The target is the protein adenylyltransferase MntA from Thermococcus cleftensis.

Target sequence: MAMLTLEEIESILTAHKKELRERFGVREIGVFGSYVRGEAKEDSDVDILVDFEEIPSLLKFIELEEYLEALLGLRVDLVMKSSLKSGIAKTVLREVVYV

Starting antibody Fv, numbered sequentially along each chain: VH: EVQLVESGGGLVQPGGSLRLSCAASGFSGLPRMMNWVRQAPGKGLEWVGEIISSSHVETTHYAESVKGRFTISRDDSKNSLYLQMNSLKTEDTAVYYCARRGQIPPRGLDPDLYEDPWGQGTTVTVSS VL: DIVMTQTPLSLSVTPGQPASISCKSSQSLLDSNGNTYLNWVLQKPGQSPQRLIYEASKRYSGVPDRFSGSGSGTDFTLKISRVEAEDVGVYYCMQSLSYITFGQGTKLEIK

Predicted complex (target, then binder):
């Protein structure tokens, strides 16, 4: 029941990158936020930035969010790159660690 | 182990109201995609409606037979799903189940980790 | 709405013999990525429904390998290679591509 490290999260996402592309149309995926800044706590969500070949339906987006939660065993806050507010987009894009 | 437990069923007159609850336990939180499904006596399964939640958006959808009369809501602080039923009709008589929509298990992970149980159901009888 | 049509609606089988249930959808259950949103559910007498098959052909944990699902697009089949007494109940196909809809159910009985 331990927290995952950023390295462990990256490794898991990398190992499933083909499935993410094939089942969900994921083009790019990365981690940002508290896990990248070294500020994560036991109850922290994993902030994941995703970009798609085509913008998915709401249902597909939530299916992906649940898939990632099952994969990591952690709560996930899934964010589309295209949905980033312009005021924070530069900060997020500079800190994101793509896999 | 994960469980869904429905409650709040009972006998009610046509035109009455009833509120069903579904308590989730063993999950790390109420699943994001939840449904109500019903089964009239001697009949098949019928979808009633869904509530689908992301971190930022929540939406509900209903079968035509209940639209405008039934409302689905959730309370994540209590890990609970609700079905408010208004203007009840005799054809609403059924056992009501809550269930998650089902998930797409990651390949290579143990399928036993992806339990998608149905609850035991709660009985609603609409009769004059 | 996606309509699911099952045949037969009732099936009586001698123990040890195979059974086959057909399910047709009014439109394809493939999404744009090739995922198939077809499930099979069993309701044994006096019990809540239980899940058998997801993604048309994949068994849930604990489901015996005598159950197999197949099909694509709009035509799907559940097969039981050797029916046992514990298999009695009502089998539903269920789509989850657009909301959820169920077939009418197929009642399996032992002769």
């Amino acid at each position: 029941m331990a927290m995952l490290t950023l390295e462990e999260i990256e490794s898991i996402l990398t190992a499933h990158k083909k499935e993410l592309r094939e089942r969900f149309g994921v083009r790019e995926i990365g981690v940002f936020g508290s896990y990248v800044r070294g500020e994560a706590k036991e109850d922290s969500d994993v902030d994941i930035l995703v970009d798609f070949e085509e913008i998915p339906s709401l249902l597909k987006f939530i299916e992906l969010e649940e898939y990632l939660e099952a994969l990591l065993g952690l709560r996930v806050d899934l964010v589309m790159k295209s949905s980033l507010k312009s005021g924070i987009a530069k900060t997020v894009l500079r800190e994101v660690v793509y896999v | 182990e994960v469980q869904l437990v429905e409650s709040g069923g009972g006998l009610v007159q046509p035109g009455g109201s009833l509120r069903l609850s579904c308590a989730a336990s063993g999950f790390s939180g109420l699943p994001r995609m939840m449904n109500w499904v019903r089964q009239a006596p001697g009949k098949g399964l019928e979808w009633v409606g869904e509530i689908i939640s992301s971190s930022h958006v929540e939406t509900t959808h209903y079968a035509e037979s209940v639209k405008g009369r039934f409302t689905i809501s959730r309370d994540d602080s209590k890990n609970s799903l609700y079905l408010q039923m208004n203007s009840l009709k005799t054809e609403d008589t059924a056992v009501y189940y809550c269930a998650r929509r089902g998930q797409i298990p990651p390949r290579g992970l143990d399928p036993d980790l992806y339990e998608d149980p149905w609850g035991q159901g709660t009985t609603v009888t609409v009769s004059s | 709405d996606i309509v699911m049509t099952q045949t037969p609606l009732s099936l009586s089988v001698t123990p040890g013999q195979p059974a086959s249930i057909s399910c047709k959808s009014s439109q394809s259950l493939l999404d744009s990525n090739g995922n198939t949103y077809l499930n099979w559910v069993l309701q044994k007498p006096g019990q809540s429904p239980q899940r058998l098959i997801y993604e048309a052909s994949k068994r849930y944990s604990g489901v015996p390998d005598r159950f197999s699902g197949s099909g694509s697009g709009t035509d799907f089949t559940l097969k039981i290679s050797r029916v046992e007494a514990e298999d009695v109940g009502v089998y539903y196909c269920m789509q989850s591509l657009s909301y959820i809809t169920f077939g009418q159910g197929t009642k399996l009985e032992i002769k």

All structures and binding effects described here are computed estimates, and none has been tested experimentally.

## Mutant 1: light-chain 33

Light-chain Asn33→Thr alters a CDR-L1 residue that rests against target Arg23 and Phe24. The mutant is predicted to preserve affinity, and the starting antibody remains the parent sequence.

Threonine hydrogen-bonds to target Lys60 and the Arg23 backbone. It appears to exchange packing for polar contacts of similar value.

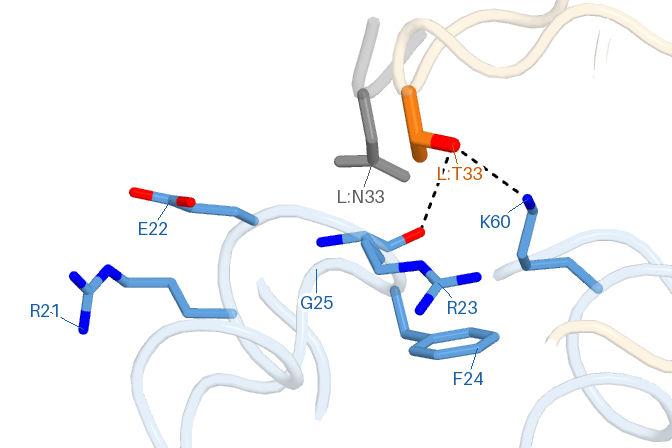
Light-chain Asn33→Thr, with the old side chain in gray, the new one in orange and target residues, including Arg23, Phe24 and Lys60, in blue. The close-ups each come from a single predicted structure, whose polar contacts are dashed; some don't hold up in repeat predictions, and the text doesn't count them.

## Mutant 2: CDR-H1 and CDR-L1

Heavy-chain Ser28→Arg + light-chain Asn33→Tyr replaces a serine with no stable target contact and the asparagine beside target Arg23 and Phe24. Modeling indicates improved binding, so this becomes the parent sequence.

The arginine lies against target Gly73 and Leu74 and makes a backbone hydrogen bond to Arg75, while the tyrosine covers target Arg23, Phe24 and Gly25. Both larger side chains plausibly bury more surface, but their contributions cannot be separated.

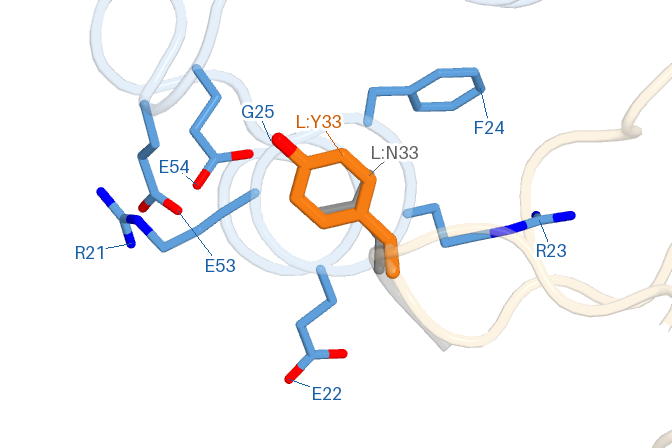
Light-chain Asn33→Tyr beside target Arg23, Phe24 and Gly25.

## Mutant 3: heavy-chain 30 and 103

In heavy-chain Leu30→Glu + Gln103→Asn, the old leucine only grazes target Arg75, and the glutamine only grazes target Glu66 and Ala70. Against the parent sequence, the predicted outcome is a wash, and neither mutation is kept.

The asparagine hydrogen-bonds to target Glu66. The glutamate forms a salt bridge with target Arg75 but also sits near Glu69, so repulsion may cancel the attraction.

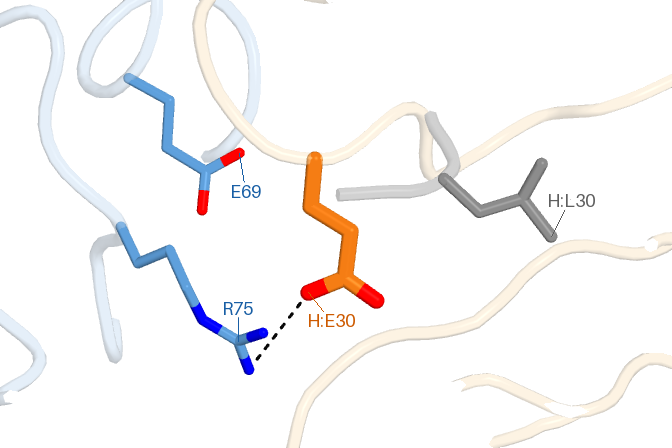
Heavy-chain Leu30→Glu near target Glu69 and Arg75, with the old binder overlaid on the new pose.

## Mutant 4: CDR-H3 and CDR-L1

Heavy-chain Tyr114→Leu + light-chain Asp31→Tyr replaces a tyrosine touching target Ala70 and an aspartate salt-bridged to target Lys60. The bottom line is that predicted binding is about the same, and the parent sequence stands.

The leucine makes no lasting contact, while the new tyrosine leans on target Ser57 and Lys60 and hydrogen-bonds to Ser57. These gains may roughly repay the lost packing and salt bridge.

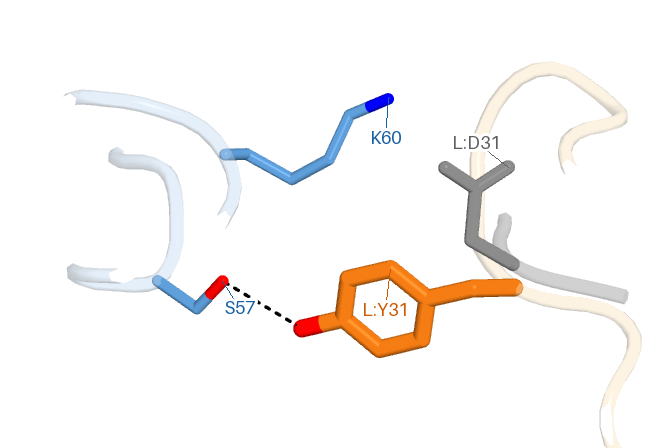
Light-chain Asp31→Tyr with target Ser57 and Lys60.

## Mutant 5: heavy-chain 29, 103 and 104

Heavy-chain Gly29→Gln + Gln103→Leu + Ile104→Gln spans CDR-H1 and CDR-H3. The glycine brushes target Arg75, the glutamine brushes Glu66 and Ala70, and the isoleucine packs against Arg23. The mutant is predicted to lower affinity and is dropped.

Heavy-chain Gln29 hydrogen-bonds to target Glu69 and Arg75, Leu103 meets target Glu66, and Gln104 stays on target Arg23. Placing a nonpolar group against a carboxylate could be costly, as could losing glycine's flexibility or isoleucine's hydrophobicity.

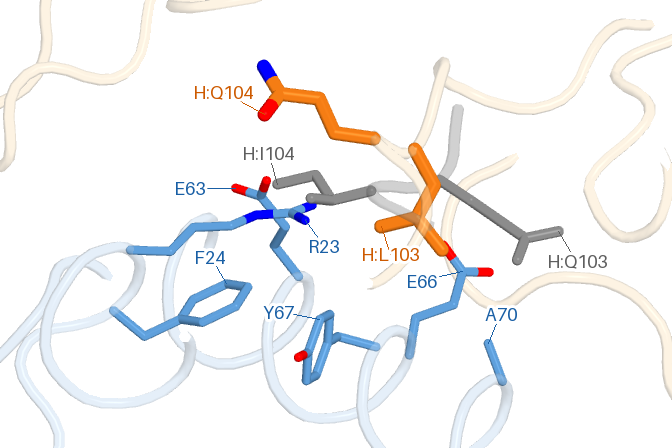
Heavy-chain Gln103→Leu + Ile104→Gln among target Arg23, Phe24, Glu63, Glu66 and Tyr67.

## Mutant 6: light-chain 35 and 58

Light-chain Asn35→Trp + Lys58→Arg changes a CDR-L1 asparagine hydrogen-bonded to the target Arg23 backbone and a CDR-L2 lysine with no regular target partner. Modeled binding is essentially unaltered, so both mutations are left behind.

Tryptophan packs against target Arg23, perhaps compensating for the lost hydrogen bond. The new arginine brings positive charge near that same residue, which is unlikely to help.

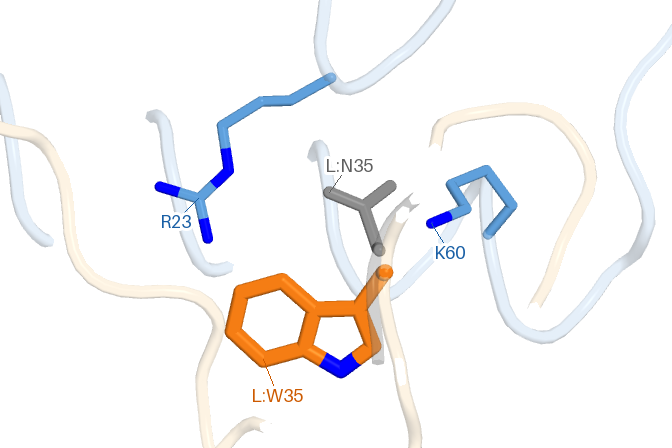
Light-chain Asn35→Trp near target Arg23 and Lys60.

## Mutant 7: heavy-chain 32

Heavy-chain Arg32→Tyr replaces a CDR-H1 residue that forms salt bridges with target Glu65 and Glu69, hydrogen-bonds to the Val76 backbone and lies along Ile62, Glu65 and Glu66. Relative to the parent sequence, the computed outcome is a large loss, and arginine stays.

Tyrosine preserves the packing and hydrogen-bonds to target Glu69, but the salt bridges and the Val76 bond disappear. This single mutation suggests that the acidic patch needs a positive partner, and that filling the space is not enough.

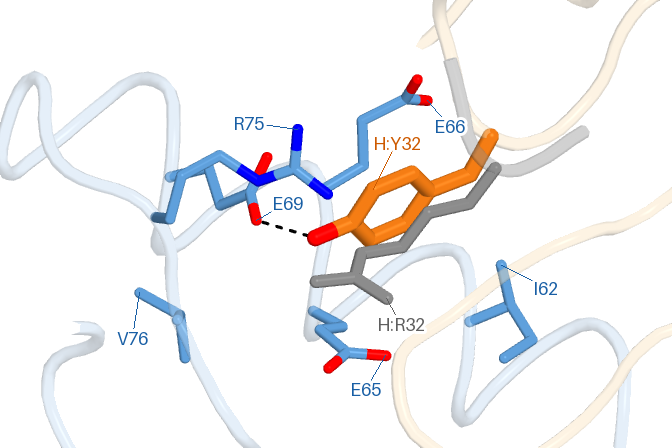
Heavy-chain Arg32→Tyr facing target Ile62, Glu65, Glu66, Glu69 and Val76.

## Mutant 8: heavy-chain 105

Heavy-chain Pro105→Lys changes a CDR-H3 residue that makes a backbone hydrogen bond to target Arg23. The verdict is improved predicted binding, and lysine enters the parent sequence.

Lysine keeps that bond and adds no contact of its own, so its direct interactions do not explain the gain. Nearby, heavy-chain Gln103 now packs against target Glu63. Removing proline's rigid ring may let the loop settle more comfortably.

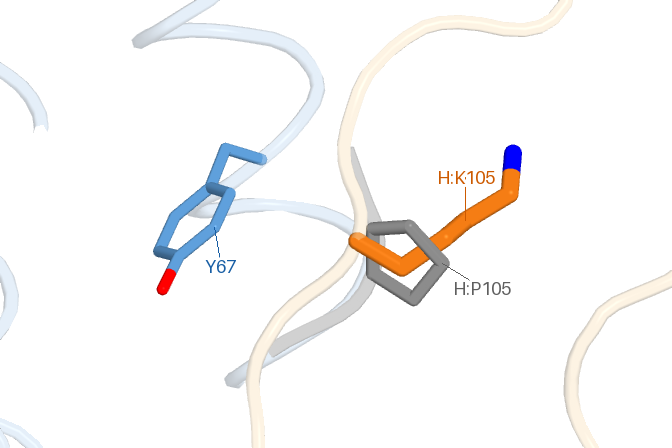
Heavy-chain Pro105→Lys with target Tyr67.

## Mutant 9: heavy-chain 29, 101 and 104

In heavy-chain Gly29→Arg + Arg101→Leu + Ile104→Tyr, the old glycine skims target Arg75, the arginine touches Leu59, and the isoleucine nestles among Arg23, Phe24 and Glu63. The mutant is predicted to lower affinity sharply and is discarded.

No reliable bound structure emerges, so there are no new contacts to interpret. Crowding by tyrosine, or repulsion between the new arginine and target Arg75, is only a conjecture.

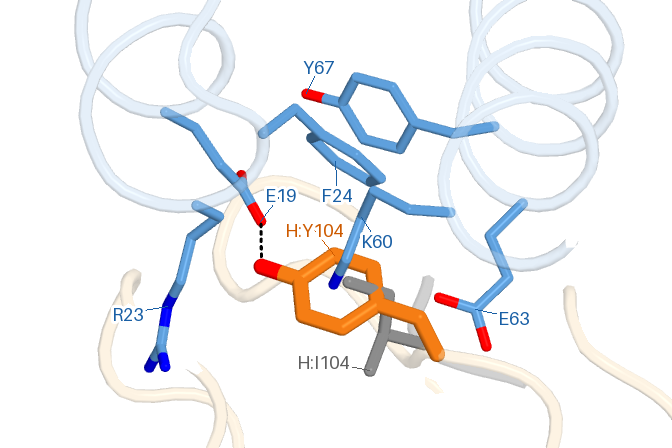
Heavy-chain Ile104→Tyr with target Arg23, Phe24, Glu63 and Tyr67.

## Mutant 10: heavy-chain 53

Heavy-chain Ser53→Lys lengthens a CDR-H2 residue in marginal contact with target Ile62. Modeling suggests that binding is probably impaired, so serine stays.

Lysine only brushes target Ile62 and Glu65 and forms no salt bridge. A long charged side chain without a firm partner may cost more than it returns.

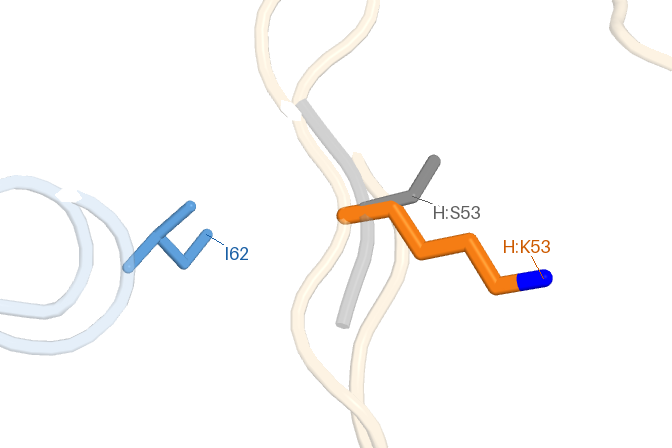
Heavy-chain Ser53→Lys beside target Ile62.

## Mutant 11: heavy-chain 103 and 107

Heavy-chain Gln103→His + Arg107→Lys replaces a glutamine now hydrogen-bonded to target Glu63 and an arginine lying against target Glu19 and Arg23. Compared with the parent sequence, the predicted result is a loss, and neither mutation is retained.

Lysine keeps the contacts with target Glu19 but leaves Arg23, and histidine scarcely reaches target Glu63 and Glu66. The missing Glu63 hydrogen bond is a plausible cause, although the pair does not isolate it.

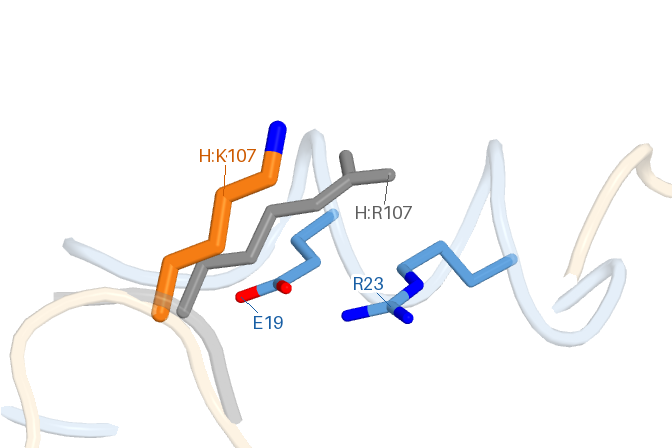
Heavy-chain Arg107→Lys near target Glu19 and Arg23.

## Mutant 12: heavy-chain 32 and light-chain 35

Heavy-chain Arg32→Val + light-chain Asn35→Glu changes the arginine paired with target Glu65 and Glu69 and the asparagine hydrogen-bonded to target Arg23. The bottom line is poorer predicted binding, and the parent sequence is unchanged.

Glutamate gains a salt bridge to target Arg23, but valine retains only packing against target Ile62 and a backbone bond to Glu66. As in mutant 7, losing arginine's salt bridges is the likely cost.

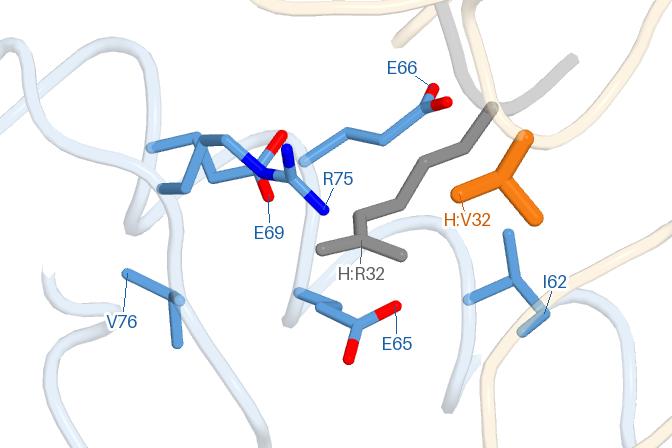
Heavy-chain Arg32→Val opposite target Ile62, Glu65, Glu66 and Glu69.

## Mutant 13: heavy-chain 104 and 105

In heavy-chain Ile104→Leu + Lys105→Ile, the old isoleucine contacts target Arg23, Phe24 and Glu63, and the lysine makes a backbone bond to target Arg23. The mutant is predicted to preserve affinity and is not adopted.

Leucine occupies the same site and also reaches target Tyr67, while the new isoleucine keeps the backbone bond. Lysine's apparent dispensability suggests that mutant 8 benefits more from losing proline than from gaining charge.

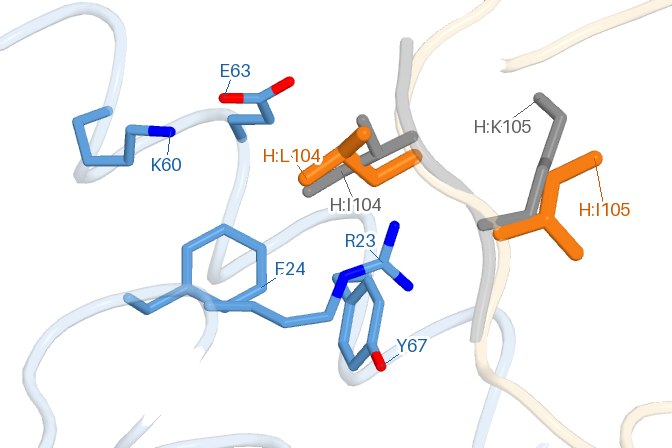
Heavy-chain Ile104→Leu + Lys105→Ile with target Arg23, Phe24, Glu63 and Tyr67.

## Mutant 14: heavy-chain 107

Heavy-chain Arg107→Asp reverses the charge of a residue that touches target Glu19 and Arg23 and makes a backbone bond to Glu19. Modeled binding is about the same, so arginine remains.

Aspartate keeps the backbone bond and forms a salt bridge with target Arg23, but sits close to Glu19. Between oppositely charged neighbors, either charge probably earns both attraction and repulsion.

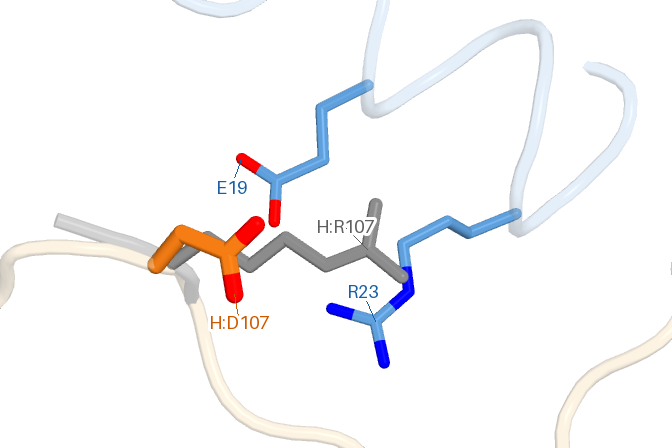
Heavy-chain Arg107→Asp beside target Glu19 and Arg23.

## Mutant 15: CDR-H2, CDR-H3 and CDR-L1

Heavy-chain Ile52→Leu + heavy-chain Ile104→Leu + light-chain Asn35→Asp spans three loops. The first isoleucine rests on target Ile62, the second meets target Arg23, Phe24 and Glu63, and the asparagine hydrogen-bonds to target Arg23. Against the parent sequence, the predicted outcome is a slight gain, and all three mutations are kept.

Aspartate forms a salt bridge with target Arg23. Heavy-chain Leu104 trades target Phe24 for Tyr67, and heavy-chain Leu52 only grazes target Leu59 and Ile62. The salt bridge is a plausible contributor, but no single mutation can take the credit.

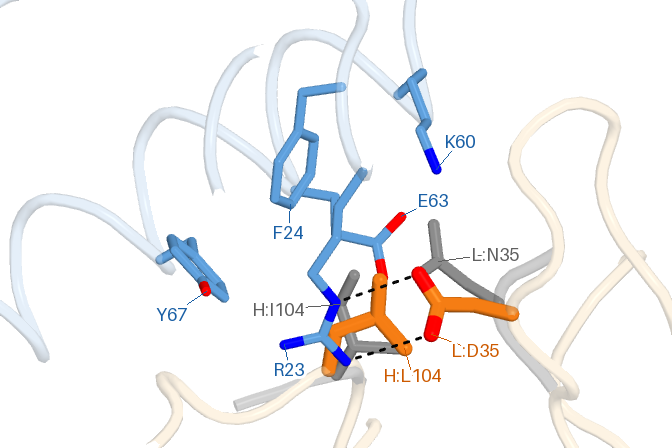
Heavy-chain Ile104→Leu + light-chain Asn35→Asp around target Arg23, Phe24, Glu63 and Tyr67.

## The resulting design

The best sequence overall is: VH: EVQLVESGGGLVQPGGSLRLSCAASGFRGLPRMMNWVRQAPGKGLEWVGEILSSSHVETTHYAESVKGRFTISRDDSKNSLYLQMNSLKTEDTAVYYCARRGQLKPRGLDPDLYEDPWGQGTTVTVSS VL: DIVMTQTPLSLSVTPGQPASISCKSSQSLLDSYGDTYLNWVLQKPGQSPQRLIYEASKRYSGVPDRFSGSGSGTDFTLKISRVEAEDVGVYYCMQSLSYITFGQGTKLEIK

It carries heavy-chain Ser28→Arg + Ile52→Leu + Ile104→Leu + Pro105→Lys and light-chain Asn33→Tyr + Asn35→Asp. It is predicted to bind far better than the starting antibody, with a confidently modeled interface.

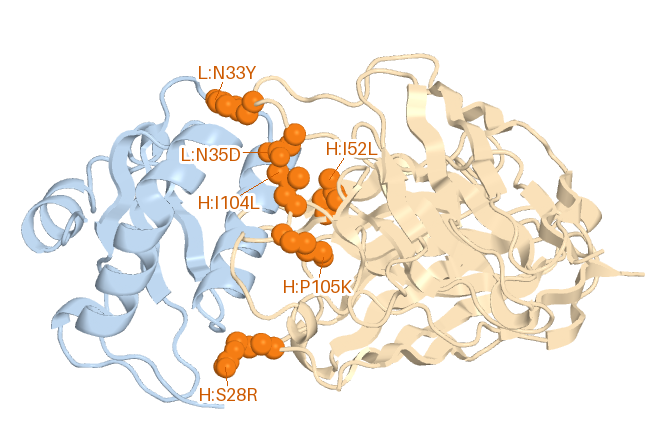
The whole final complex, with the target in pale blue, the binder in pale orange and side chains that differ from the start as orange spheres.

## What MntA asks of a binder

The predictions most clearly favor arginine at heavy-chain 32, facing target Glu65 and Glu69. Along the same acidic helix, heavy-chain Arg100 pairs with target Glu66, and heavy-chain Gln103 and light-chain Tyr37 hydrogen-bond to target Glu63. Of these three supporting positions, only 103 is varied, and an amide side chain seems to suit it.

Around target Arg23, the models favor an aliphatic residue at heavy-chain 104, lysine or possibly another replacement for proline at heavy-chain 105, and aspartate at light-chain 35 alongside light-chain Glu55. Heavy-chain Arg28 and light-chain Tyr33 extend the packing at the edges. Except for lysine at 105, these preferences rest on combined mutations.

The predictions argue against replacing heavy-chain Arg32, probably against lysine at heavy-chain 53, and more tentatively against glutamine or tyrosine at heavy-chain 104 and larger residues at heavy-chain Gly29. They also give little reason to add a salt bridge where a like charge lies next to the partner, as at heavy-chain 30 and 107.